The target, ribosomal protein S18 acetylase RimI-like enzyme from Dysgonomonas alginatilytica: METINVSLGIMKYTFREVIDSDIEEICHFPQSEIELYYMFPITDYPLTKLVLVEHLKNRYNSMVFLYEDKVCGFANFYGVEKDKQCALGNLVVSPDYRNKGVGQFIIETMEQEAQRLYNVNELHIACINENTTGLLLYEKLGYIPFEMSRRLAKDGKIRLMITMKKVFKD

The starting design, a 75-residue minibinder: VKLIVHLTKEDYEKYSRKQQVKLFLLLADEVQKQGAEISFWIDLGKGSRLIIEFEFPKDREEAEKFIKELFEAIK

Computed backbone of the complex, before any changes:
Amino acid sequence: METINVSLGIMKYTFREVIDSDIEEICHFPQSEIELYYMFPITDYPLTKLVLVEHLKNRYNSMVFLYEDKVCGFANFYGVEKDKQCALGNLVVSPDYRNKGVGQFIIETMEQEAQRLYNVNELHIACINENTTGLLLYEKLGYIPFEMSRRLAKDGKIRLMITMKKVFKD
Amino acid sequence: VKLIVHLTKEDYEKYSRKQQVKLFLLLADEVQKQGAEISFWIDLGKGSRLIIEFEFPKDREEAEKFIKELFEAIK
Repeated sequence: METINVSLGIMKYTFREVIDSDIEEICHFPQSEIELYYMFPITDYPLTKLVLVEHLKNRYNSMVFLYEDKVCGFANFYGVEKDKQCALGNLVVSPDYRNKGVGQFIIETMEQEAQRLYNVNELHIACINENTTGLLLYEKLGYIPFEMSRRLAKDGKIRLMITMKKVFKD
Repeated sequence: VKLIVHLTKEDYEKYSRKQQVKLFLLLADEVQKQGAEISFWIDLGKGSRLIIEFEFPKDREEAEKFIKELFEAIK
């Protein structure tokens, strides 16, 4: 059987800055306490609009990602050090768009945006050790682990935050 | 008991990214299983070293066995 490889960018994804009317929908993307913890550790599930809006005041370049005008993902930056580095955060994919390459699209787009907006040499992503799906995606996309620290969750469980980075070519 | 594992940047880079992630996952699992105070720190900056520092409540022999098994498991 002959194998035919088709390398097409046929996905119709776009992105833009988040607007107020997006927030309620984004709050429903985490489907459990653990999913919310991976996106944005807070006291209570489910995530509410008021909580998210207040939190976004401390984030940079909060963006929604759309497939044919439907919001399918969200992410932003923190720890911005111009000409050096920043971190990608609050990454979440709509449950309707899981396992369809949206996470990869978000990360690759945010890599370009970090370089365009802040001229960074590297992008960091922090990932809880139990989020193996996230860790494997980041490894696939060229991120290497370089730091690990404890995180005590509100349930009393110790989890480990693994920080990974991608260094952009020079 | 405290154990310090030093890897040069060159030695660490001989492992694939998958092996590097597995190393971190296995370290994290051990910290969670022990419920113990394990401190570790990894510096791949300009000093060009990975330093994994462990402080186990267990004796040295058990800690050294863990380290040997850890590096064997990621091969």

The site is a strand running from I144 to R150, with neighboring strand residues I158, L160 and I162, a loop carrying N129 and E130, and a helix carrying L135 and E139. Here, residues numbered above 100 belong to the target and the rest to the binder. All structures and binding outcomes that follow are computed, not measured.

The binder's second helix supplies most of the contacts. R17 forms a salt bridge with E139, F24 lies across P145 through M148 and against I162, and Q32 hydrogen-bonds to N129, E130 and the backbone of I158. From the second strand, F40 rests on M148 and I42 on F146. This is the first working design, against which mutants are judged until one displaces it.

The binder with F24M, A28I, I38V and F40Y is predicted to be a far weaker hit than the working design. It finds no reliable placement on the target. Losing the broad ring of F24 may matter, as may crowding at 28, where alanine fits against N129, M148 and L160.

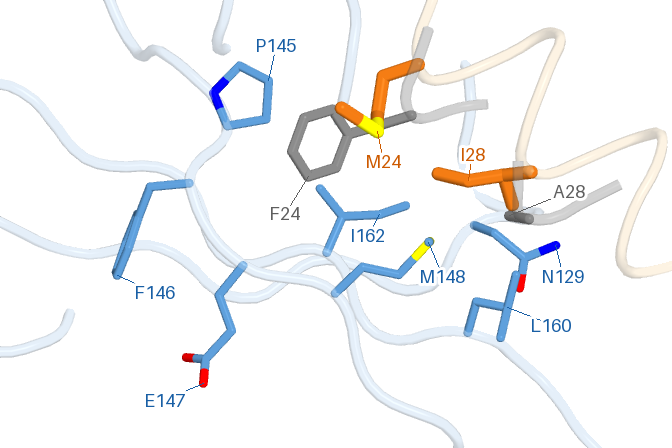
F24M and A28I near P145 to M148, N129 and L160, with old side chains gray, new ones orange and target residues blue. Only one of the repeated predictions is pictured each time, with dashes for its possible hydrogen bonds; the text follows the consensus of the predictions, so the two can differ.

The combination K14R, V31A, G35N and F40V is expected to improve binding, and becomes the working design. V40 keeps the side-chain contact with M148 and adds a backbone-to-backbone hydrogen bond to it, perhaps because a smaller residue lets the strands approach. N35 reaches I158, and I38 settles on M148 and L160. In exchange, A31 only grazes L160 and A36 loses its backbone bond to R150. Position 14 stays out of contact, and no single edit can be credited.

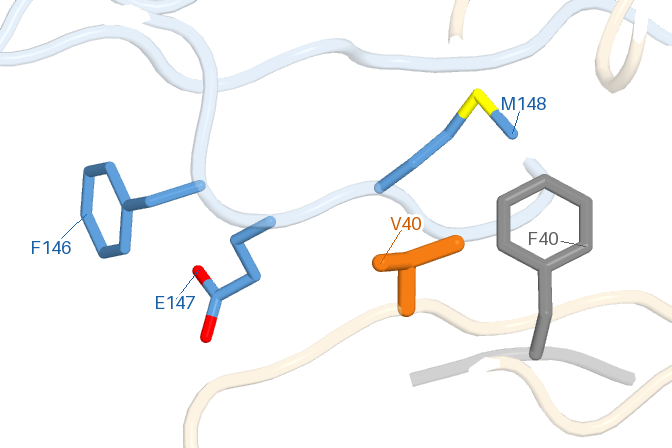
F40V beside F146, E147 and M148, with the old binder laid onto the new pose.

With I38V, L44E and K46D, the predicted hold on the target tightens, and these edits are carried forward too. V38 covers M148 and L160 as isoleucine did, while L27 gains a contact with M148 and A28 loses one. The two loop positions make no lasting contact before or after becoming acidic, so the interface offers little explanation for the gain.

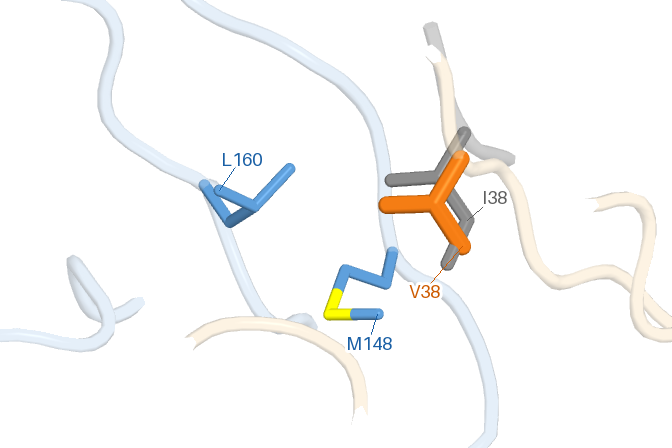
I38V beside M148 and L160.

The mutant carrying K2G, H6K and E10K is a comparable hit in the prediction, and the working design stands. None of these positions, in the first strand and first helix, engages the target in either form.

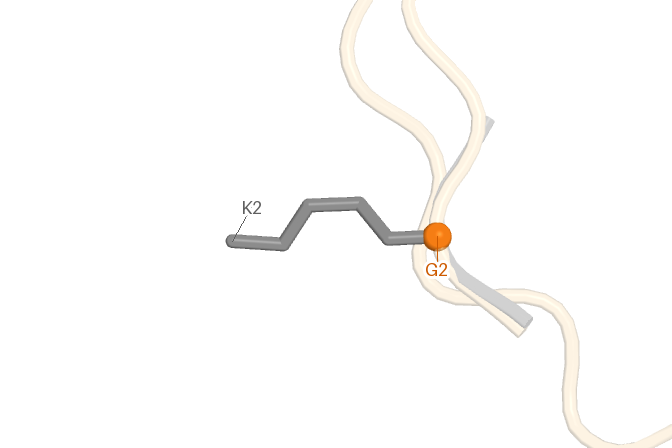
K2G, with no target residue close enough to draw.

Together, Y12K, V21L and V40F are expected to weaken binding greatly. K12 lacks the tyrosine's hydrogen bond to the P145 backbone, and F40 shifts onto F146 and E147, giving up the backbone pairing with M148. L21 leaves P145 and reaches L135, L136 and M164, while L25 loses L135 and L27 loses M148. The new nonpolar contacts apparently do not repay these losses.

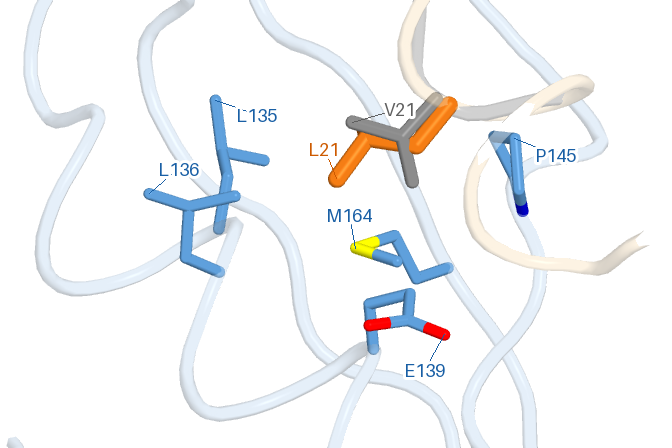
V21L among L135, L136, E139, P145 and M164.

With R17H, Q20Y and D29Q, the modelled hold loosens sharply. H17 still lies against E139, G142 and I144, but this shorter, mostly neutral residue makes neither the salt bridge nor the hydrogen bond to the E139 backbone. Y20 adds a contact with I144, and Q29 drops a marginal one with N129. Elsewhere, Y12 loses its bond to P145 and L50 leaves F146. Packing seems a poor substitute for the polar anchors.

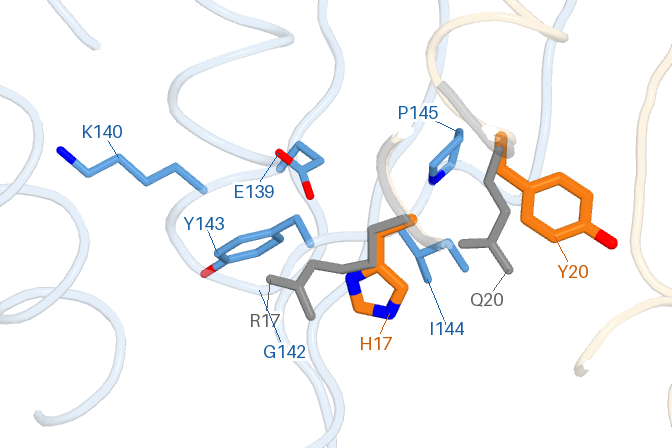
R17H and Q20Y along the target segment from E139 to P145.

The binder with Y12L, K18L and L50I is a weaker predicted hit. Leucine at 12 has no hydroxyl to offer the P145 backbone, and L18 merely rests against E139, where the working design's lysine forms a salt bridge. On the third strand, I50 loses touch with F146. Any of these could contribute.

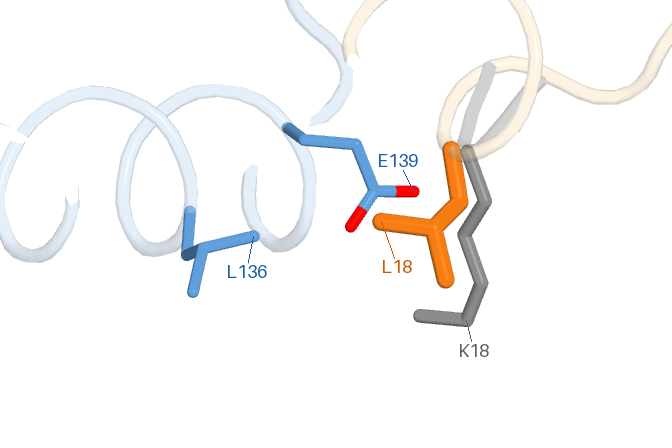
K18L near L136 and E139.

The set K18F, L27M, D29N and E37N is expected to leave binding about as it is, and is not adopted. F18 trades the E139 salt bridge for packing on L136, and N37 replaces the salt bridge to R150 with a hydrogen bond. M27 keeps the contact with M148, while N29 sits clear of the target. Both ion pairs thus appear dispensable, at least when other contacts take their place.

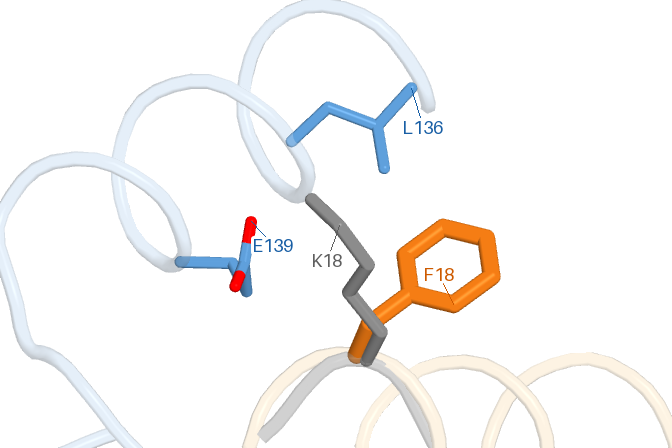
K18F near L136 and E139.

With R17L, A28N and I42S, the predicted hold loosens drastically, and the model cannot settle on a complex. Leucine cannot reproduce the arginine's polar bonds to E139, and serine offers little nonpolar surface to F146. Asparagine also brings a larger, polar group to the spot where A28 meets N129 and L160.

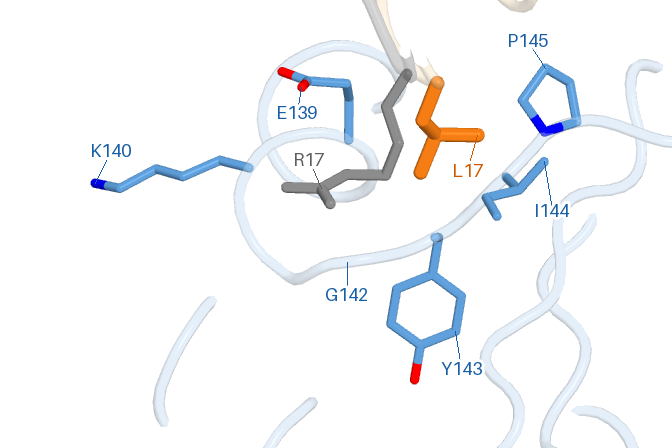
R17L near E139, G142 and I144, with the mutant laid onto the earlier design's pose.

The mutant with E37R, V40F and W41M is computed to be a far weaker hit. R37 puts a positive charge beside R150, plausibly turning attraction into repulsion. F40 keeps the backbone bond to M148 this time, so phenylalanine does not preclude it, and position 41 still only brushes F146. The contacts of L25 with N129, Q32 with L160 and L50 with F146 disappear, suggesting a poorer overall fit.

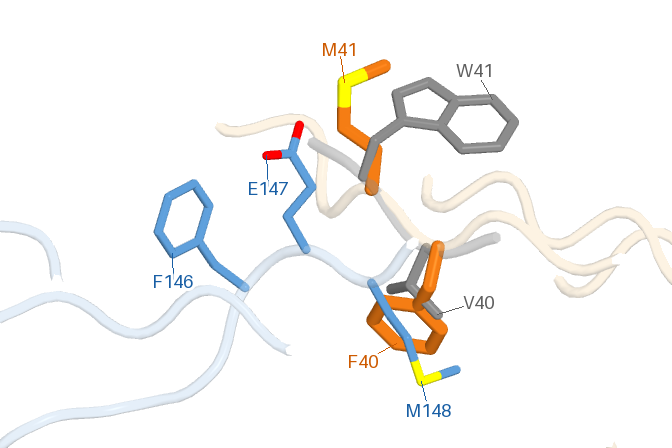
V40F and W41M beside F146, E147 and M148.

Combining R17Y, A28Q and V40T is expected to weaken binding severely, and no trustworthy binding mode emerges. Tyrosine removes the charge facing E139, glutamine needs more room than A28, and threonine places a hydroxyl where valine presents a methyl to M148. Their separate effects are unknown.

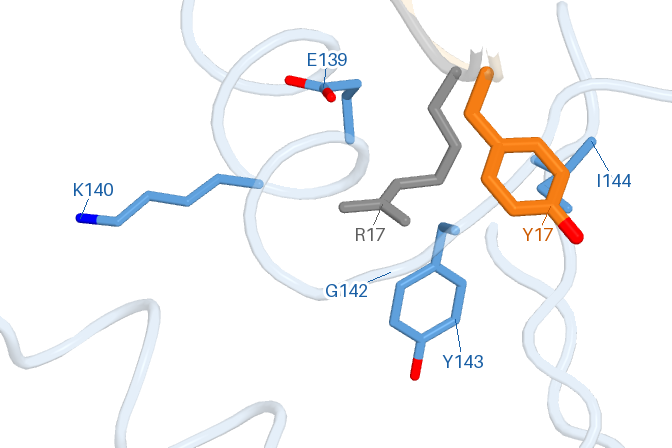
R17Y near E139, G142 and I144, with the mutant superimposed on the earlier design's pose.

With L27A, V38Y and L50Q, the modelled hold slackens greatly. A27 scarcely reaches M148, and Y38 keeps M148 but loses L160, which A31 now contacts. F146 loses both position 50 and I42. The likely cost is thinner nonpolar cover over the target strand.

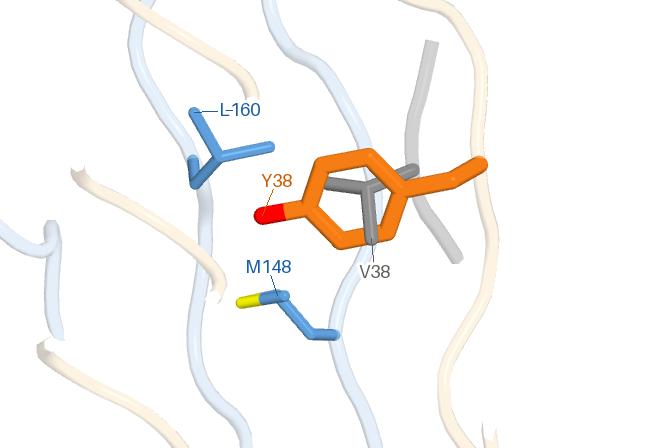
V38Y beside M148 and L160.

The binder with L27A, Q32H, W41L and L50V is a far weaker hit by prediction, with its position on the target left uncertain. Shorter side chains at 27 and 50 would withdraw from M148 and F146, while W41 has little contact to lose. A rigid histidine ring may also be unable to match the hydrogen bonds of Q32 to N129, E130 and I158.

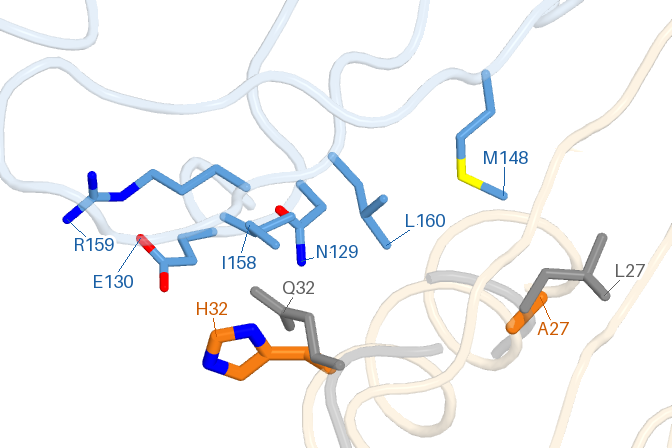
Q32H and L27A near N129, E130, M148, I158 and L160.

The edits K18R, A28E and L50I are expected to weaken binding greatly, again without a dependable docked structure. Arginine preserves the charge at 18, and isoleucine at 50 has already appeared in a milder loss. Suspicion therefore falls on E28, which would force a carboxylate against N129 and the nonpolar L160.

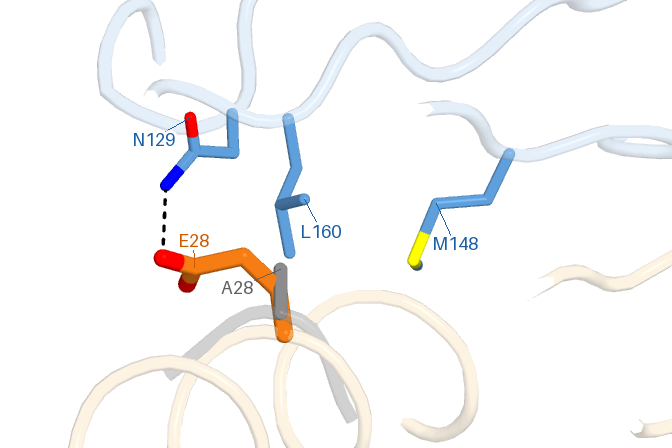
A28E near N129, M148 and L160.

With K18R, A28F and Q32H, the predicted hold loosens sharply and the binder has no well-defined seat. K18R keeps its charge, but H32 may disrupt the glutamine's hydrogen bonds, and F28 is much bulkier than alanine. Every enlargement at 28, polar or not, accompanies this result, which suggests a lack of space, although none is tested alone.

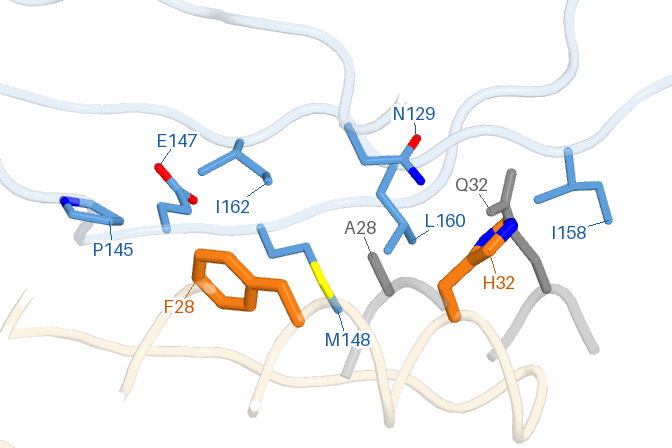
Q32H and A28F near N129, M148, I158 and L160.

The best design overall carries K14R, V31A, G35N, I38V, F40V, L44E and K46D. It is predicted to bind far better than the start, through a confidently modelled interface.

Its sequence: VKLIVHLTKEDYERYSRKQQVKLFLLLADEAQKQNAEVSVWIDEGDGSRLIIEFEFPKDREEAEKFIKELFEAIK

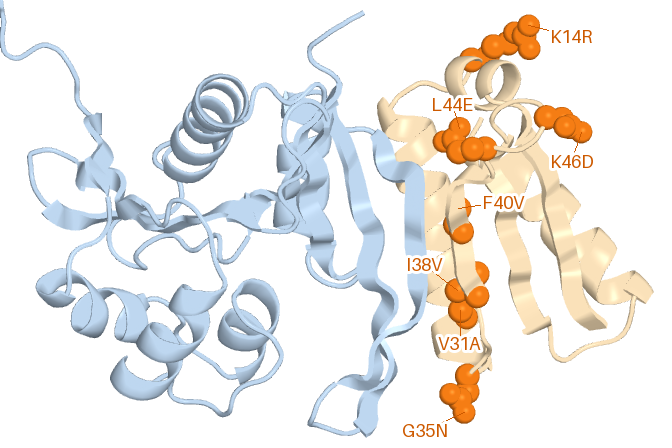
The final complex, with the target pale blue, the binder pale orange and side chains that differ from the start as orange spheres.

The predictions favor close nonpolar cover of the target strand: F24 across its middle, I42 and L50 on F146, leucine or methionine at 27 on M148, and compact valines at 38 and 40, the latter pairing its backbone with M148. V21 and L25 extend this cover toward the target helix. Around it, they favor Y12 bonding to the P145 backbone, R17 pairing with E139, and Q32 bridging N129, E130 and I158. Position 18 appears more permissive, and 37 accepts an acid or a neutral amide.

Since edits always come in groups, the cautions are inferences. The predictions argue against anything larger than alanine at 28, aromatic rings at 38 or 40, a positive charge facing R150, trimming the side chains that cover F146 and M148, and giving up the polar anchors at 12, 17 and 32.